Mutating a minibinder against Arabidopsis CutA

The target is the chloroplastic protein CutA from Arabidopsis thaliana.

Target sequence: MEESSKTVPSIVVYVTVPNREAGKKLANSIVQEKLAACVNIVPGIESVYEWEGKVQSDSEELLIIKTRQSLLEPLTEHVNANHEYDVPEVIALPITGGSDKYLEWLKNSTRN

Starting binder: GRAEVERLRRRAGELFNALIEDLAGDPESRAAIATEGRIFQRNPPGSEKEKKQLKRIIRVAERLMAKNRGNPDAYSHLKELLEVAQALLAEQ

Predicted structure:
């Protein structure tokens, strides 16, 4: 096999959420829709940013979403529709490698 | 109009900040207000989810008023926040 048909180009997507309840709801719906194989919910993050000339700090939670590169657009649409914020943070990083068995499971757990 | 929406949203921001101090002794209520203030900031006038978020603020304010009848500063600011959210909803 010249390229593995058992794996696909994959990404890690970061989405911040305002609290645990919002994070659980969004993570569950993402997995239920097969838009991601797995979502980690990381509590206790602090987001520091400038707003209207003042540096602010918010307590938030981070979703680490593992999915196919081809699903970035529908995942982003799902997050936009179901997130509490008007314009939620959705950014993606390529998975440049990993265990073949895990990446095969990721492919098989997500939409084609 | 626009000027009234801007005034009401500025007042709401002030109330969210005041309530953080008013509720220092009630971490659960304080966290709820902080969350709503963040979501409010992230849903500017005319945003798709603004109406839903304003209705959420009204529900949270009503719940916290019932819980905080013994805290006059918090109760008063929550009542005003409720009224501001209702007024913003009516401007839609």
């Amino acid at each position: 096999m010249e390229e593995s048909s058992k794996t696909v180009p994959s990404i890690v997507v970061y989405v911040t959420v305002p609290n645990r309840e919002a994070g659980k709801k969004l993570a569950n719906s993402i997995v239920q829709e097969k838009l991601a194989a797995c979502v980690n919910i990381v509590p206790g993050i602090e987001s520091v940013y400038e707003w209207e000339g003042k540096v602010q700090s918010d307590s938030e939670e981070l979703l680490i979403i593992k999915t196919r590169q081809s699903l970035l657009e529908p995942l982003t649409e799902h997050v936009n529709a179901n997130h509490e914020y008007d314009v939620p943070e959705v950014i993606a990083l390529p998975i440049t490698g990993g265990s073949d068995k895990y990446l095969e499971w990721l492919k098989n757990s997500t939409r084609n | 109009g626009r000027a009234e929406v801007e005034r009401l949203r500025r007042r709401a921001g002030e109330l969210f900040n005041a309530l953080i101090e008013d509720l220092a002794g009630d971490p659960e209520s304080r966290a709820a207000i902080a969350t709503e203030g963040r979501i409010f900031q992230r849903n500017p006038p005319g945003s798709e989810k603004e109406k839903k978020q304003l209705k959420r603020i009204i529900r949270v304010a009503e719940r916290l008023m019932a819980k905080n009848r013994g805290n006059p500063d918090a109760y008063s600011h929550l009542k005003e926040l409720l009224e501001v959210a209702q007024a913003l909803l009516a401007e839609q």

All structures here are predicted, and each verdict on binding is computed from them rather than measured.

Round 1. The binder mutation P44→Q leaves the ranking about where it was. In the loop after helix 2, proline only grazes the target's D86, whereas glutamine packs against it and makes a backbone hydrogen bond. Losses elsewhere, including the main-chain bond from binder R42 to D86, may offset that gain. The starting design remains the template, the design we mutate next.

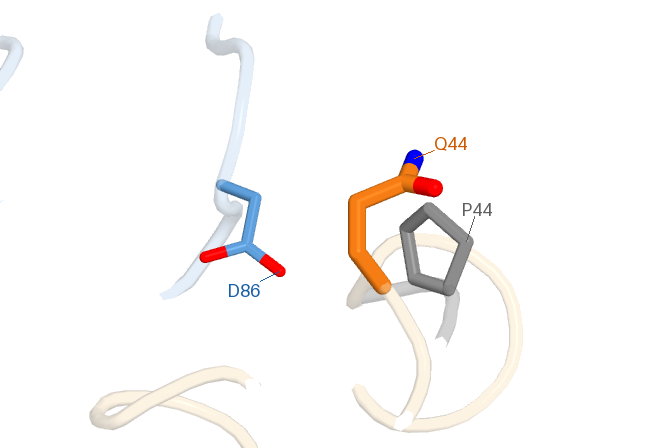
P44→Q beside target D86, with the old side chain in gray, the new one in orange and the target in blue. Throughout, dashed lines are the polar contacts of just the one model drawn; some don't hold up in repeat predictions, and the text doesn't count them.

Round 2. R42→K, in helix 2, ranks about level with the template and is not kept. The arginine lies against target Y85 and bonds to D86 backbone to backbone. Lysine preserves the charge, but the modelled pose is too uncertain to say which contacts survive.

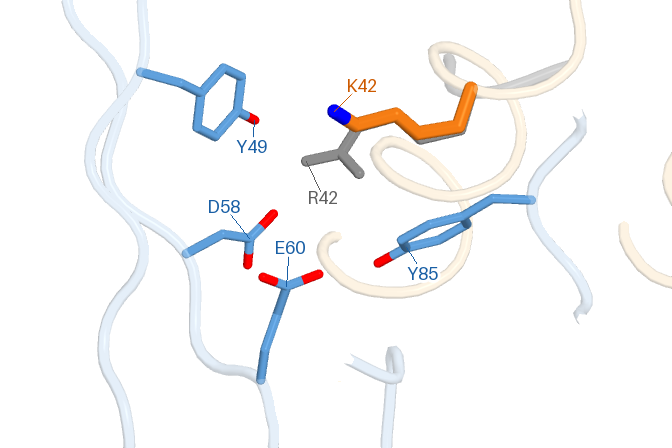
R42→K with target Y49, D58, E60 and Y85.

Round 3. I39→M, also in helix 2, is expected to hurt. Isoleucine sits against target P18, E84 and Y85. A flexible methionine may fill that space less well, though there is no reliable pose to check this against.

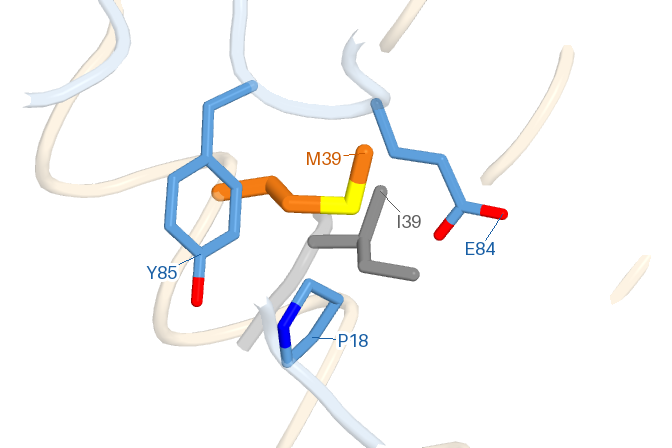
I39→M with target P18, E84 and Y85.

Round 4. I39→F ranks lower, and this complex cannot be placed with confidence either. Both replacements are hydrophobic, so I suspect the patch around target P18 prefers isoleucine's compact, branched shape. I39 stays.

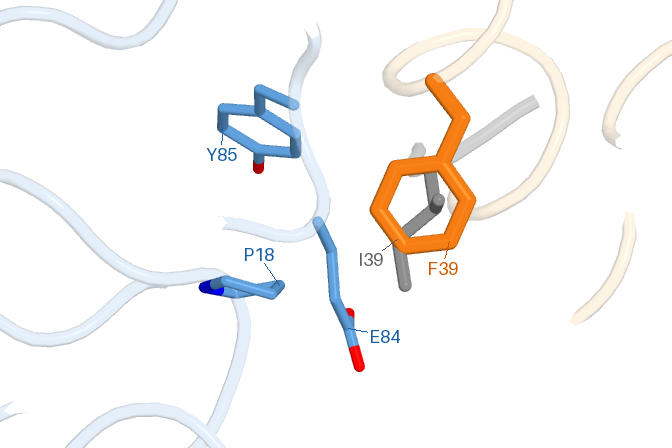
I39→F with target P18, E84 and Y85.

Round 5. Together, Q41→R and N43→V rank below the template, and the pair is dropped. Q41, in helix 2, hydrogen-bonds to target Y49 and touches W51, while the loop residue N43 bonds to the backbone of target E84 and D86. A valine side chain cannot make hydrogen bonds, but with two mutations and no trustworthy pose, this round alone cannot assign blame.

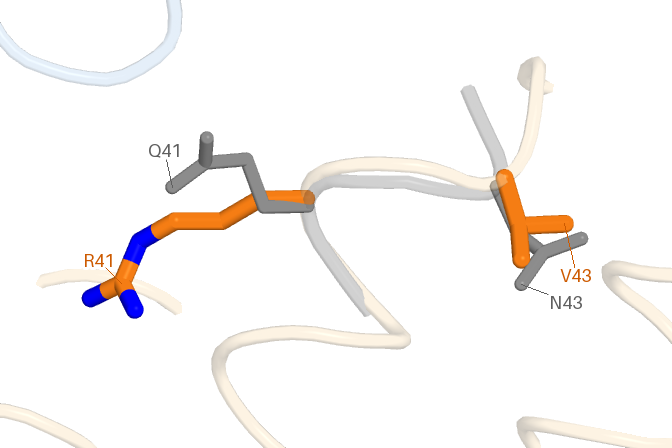
Q41→R and N43→V, with the old binder superposed on the new pose.

Round 6. Q41→R alone ranks higher and enters the template. Arginine keeps the contacts with target Y49 and W51, adds a backbone hydrogen bond to W51, reaches Q56 and forms a salt bridge with D58. Binder F40 also settles against W51. A long, positive side chain seems well matched to these strands, where aromatic rings lie near an acid. This points to N43→V as the liability in round 5.

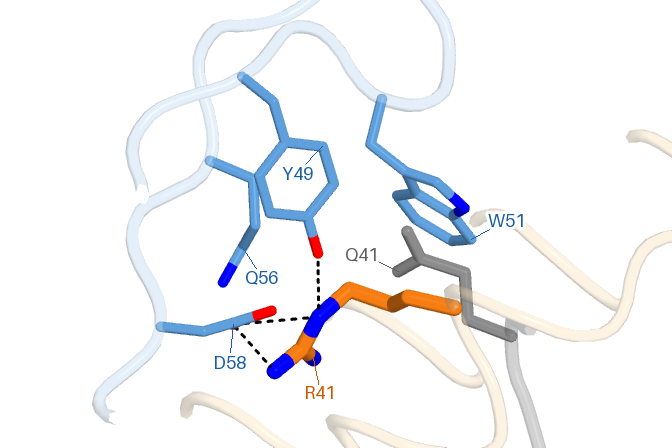
Q41→R with target Y49, W51, Q56 and D58.

Round 7. On the new template, R42→K makes no clear difference. Here R42 forms salt bridges with target D58 and E60. Lysine loses them but retains the packing on Y49 and Y85 and the main-chain bond to D86, which suggests the bridges are dispensable. The template keeps arginine.

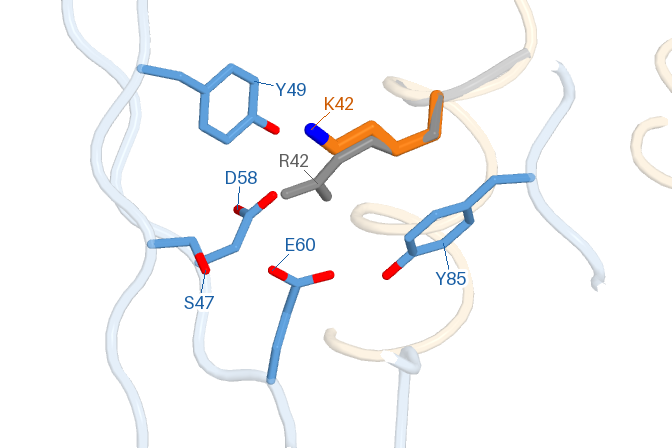
R42→K with target S47, Y49, D58, E60 and Y85.

Round 8. With A66→P, in helix 3, the ranking is essentially unchanged. Neither residue has a steady contact with the target. Proline usually strains a helix, so I would not take this as evidence that the fold is unharmed. A66 is retained.

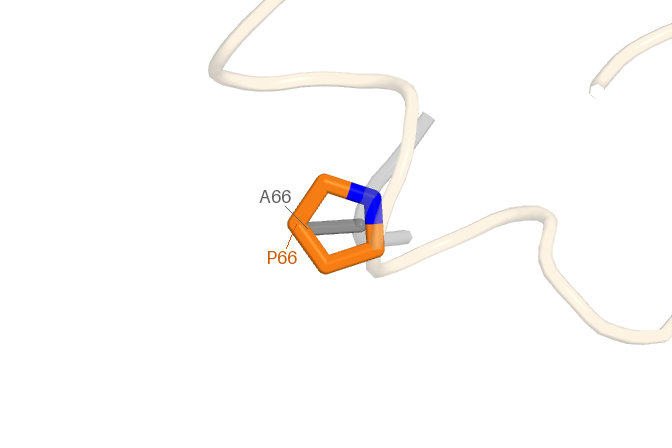
A66→P in the binder.

Round 9. F40→W, in helix 2, is expected to hurt and is set aside. Phenylalanine rests against target W51, but tryptophan finds no stable contact, and binder R41 loses its hydrogen bond to target Y49. The larger ring probably fits poorly and disturbs its neighbors.

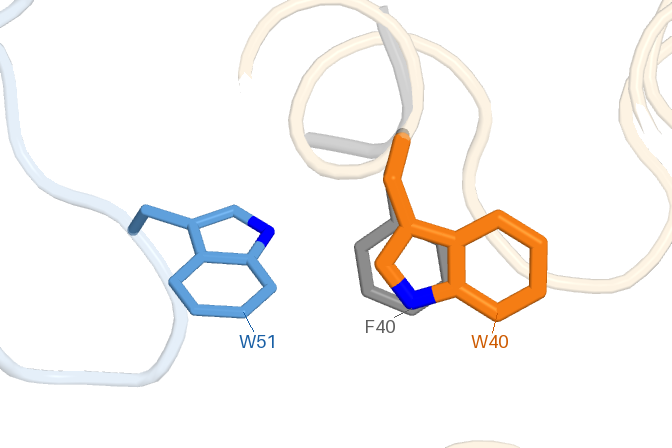
F40→W beside target W51.

Round 10. P44→Q, tried again, now ranks higher and is carried forward. Glutamine keeps proline's packing on target D86 and adds a backbone hydrogen bond to it. Binder S47 trades packing for a hydrogen bond to D86, and binder N17 and R42 gain bonds to target Q56 and Y49, respectively, although N43 loses its bond to E84. Unlike in round 1, R42 holds its main-chain bond to D86, which may explain the different result.

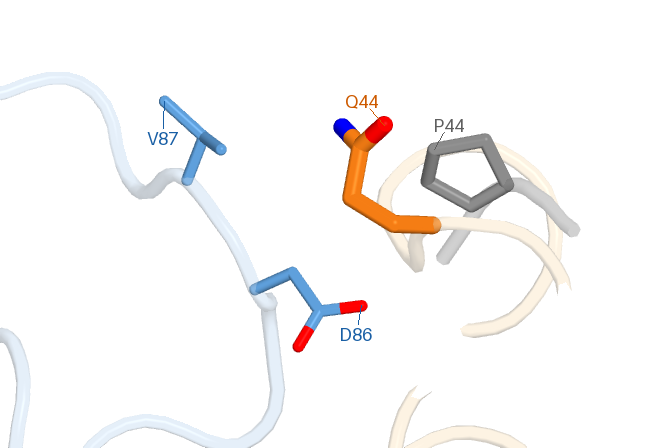
P44→Q with target D86 and V87.

Round 11. The pair R41→G and K49→S ranks far lower and is discarded. Glycine removes the side chain spanning target Y49, W51, Q56 and D58. In helix 3, serine is probably too short to replace the lysine's hydrogen bonds to the backbone of target N80, H83 and Y85. No dependable pose emerges, and either loss could dominate.

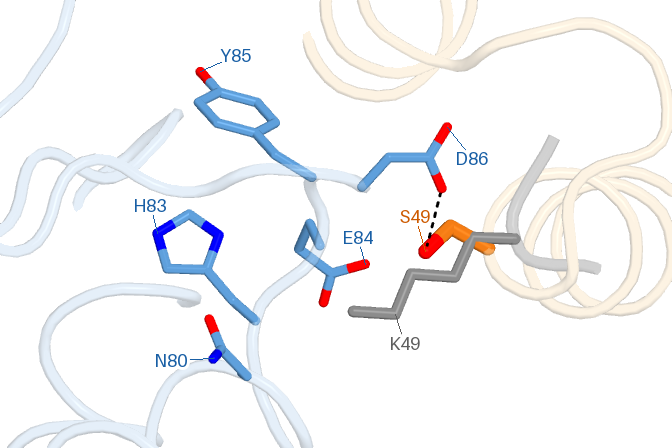
K49→S with target N80, H83, E84, Y85 and D86.

Round 12. T35→Q and R38→K, both in helix 2, are together expected to help, and both join the template. Glutamine keeps threonine's hydrogen bond to target N19 and also reaches the backbone of P18. Lysine preserves arginine's bonds to the backbone of P18 and S59. Meanwhile binder R10 gains a salt bridge with target E52, and binder N17 loses its bond to Q56. Glutamine's extra reach is a plausible cause, but neither mutation is tested alone.

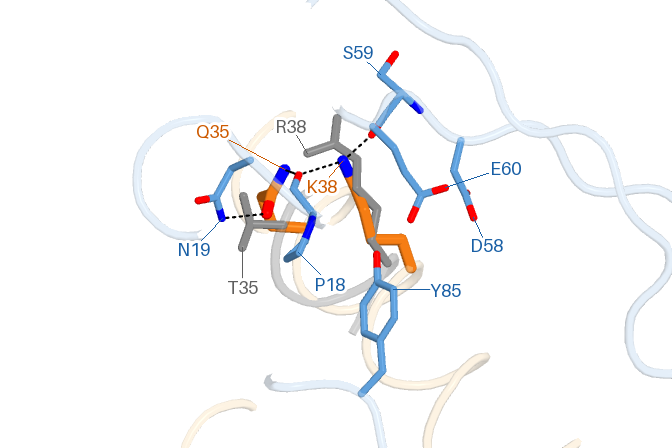
T35→Q and R38→K with target P18, N19, D58, S59, E60 and Y85.

Round 13. Combining R9→M with F40→M lowers the ranking, so neither is kept. Position 9, in helix 1, only brushes target W51 with either side chain. M40 loses phenylalanine's packing on W51, binder I39 comes away from target P18 and E84, and the R10 salt bridge breaks. The echo of round 9 makes position 40 my suspect, although M9 may contribute.

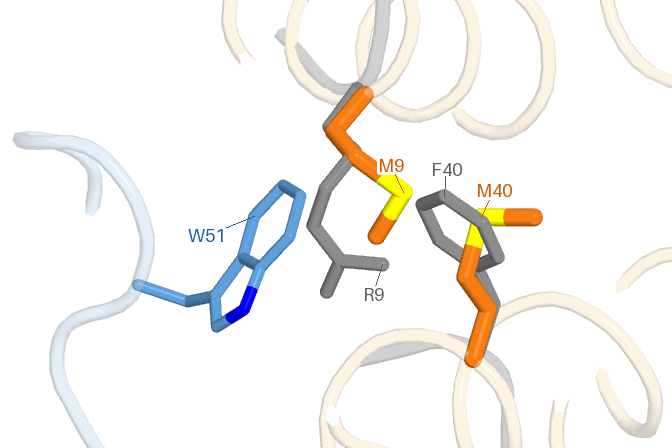
R9→M and F40→M beside target W51.

Round 14. N17→Y with N43→V ranks about the same, and the template stands. In helix 1, N17 hardly reaches target Q56, and tyrosine makes no lasting contact. Valine gives up asparagine's bond to the D86 backbone and only skims that loop. N43→V thus seems better tolerated than in round 5, perhaps because Q44 and S47 now also bond to D86, though Y17 confounds the comparison.

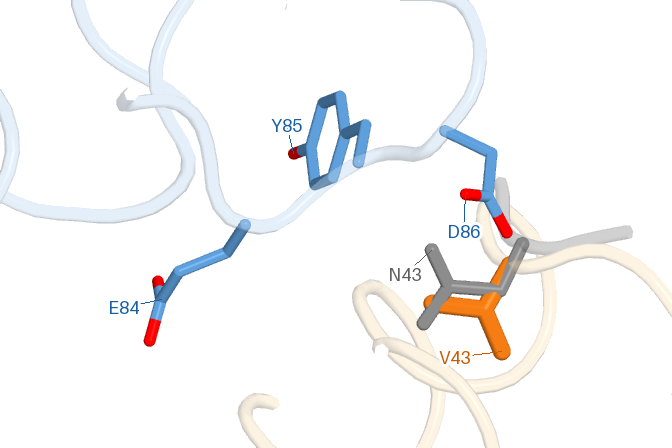
N43→V with target E84, Y85 and D86.

Round 15. R10→N, in helix 1, is expected neither to help nor to hurt, and is not adopted. The short, neutral asparagine loses the salt bridge to target E52, and the bridge from binder R56 to target E84 goes too. Neither appears to contribute much.

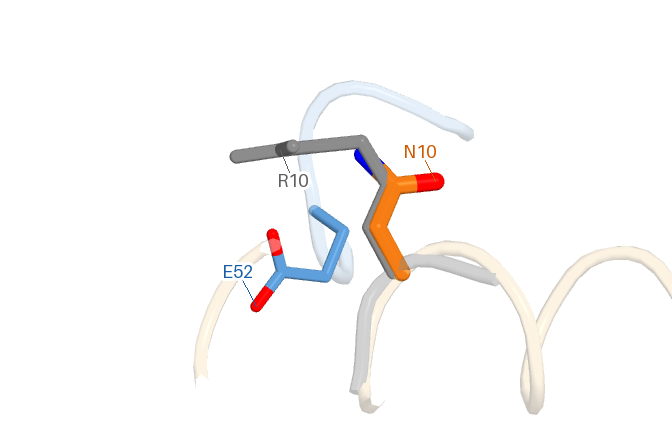
R10→N beside target E52.

The best design is the template from round 12, carrying T35→Q, R38→K, Q41→R and P44→Q. It ranks far higher than the start, and its predicted interface is moderately confident.

Final binder: GRAEVERLRRRAGELFNALIEDLAGDPESRAAIAQEGKIFRRNQPGSEKEKKQLKRIIRVAERLMAKNRGNPDAYSHLKELLEVAQALLAEQ

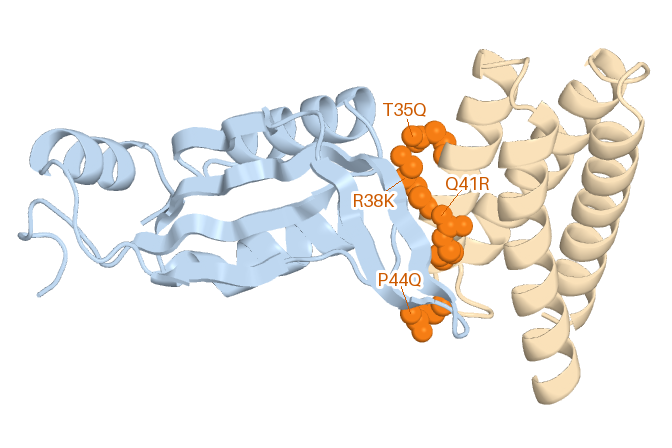
The final complex, with the target in pale blue, the binder in pale orange and the mutated side chains as orange spheres.

Against CutA, the predictions favor an interface carried by binder helix 2, the following loop and K49. They prefer branched isoleucine at 39 against target P18, E84 and Y85, phenylalanine at 40 against W51, and arginine at 41 spanning Y49, W51 and D58. Position 42 accepts either arginine or lysine. Long polar side chains suit the target's exposed backbone, with binder Q35 and K38 as a pair near P18, and K49 near N80, H83 and Y85. Around target D86, the models favor hydrogen bonds from binder N43, Q44 and S47.

They disfavor methionine or phenylalanine at 39, tryptophan and possibly methionine at 40, and above all shortening R41 and K49 together. Valine at 43 is a risk that depends on context, while the outlying salt bridge from R10 appears optional.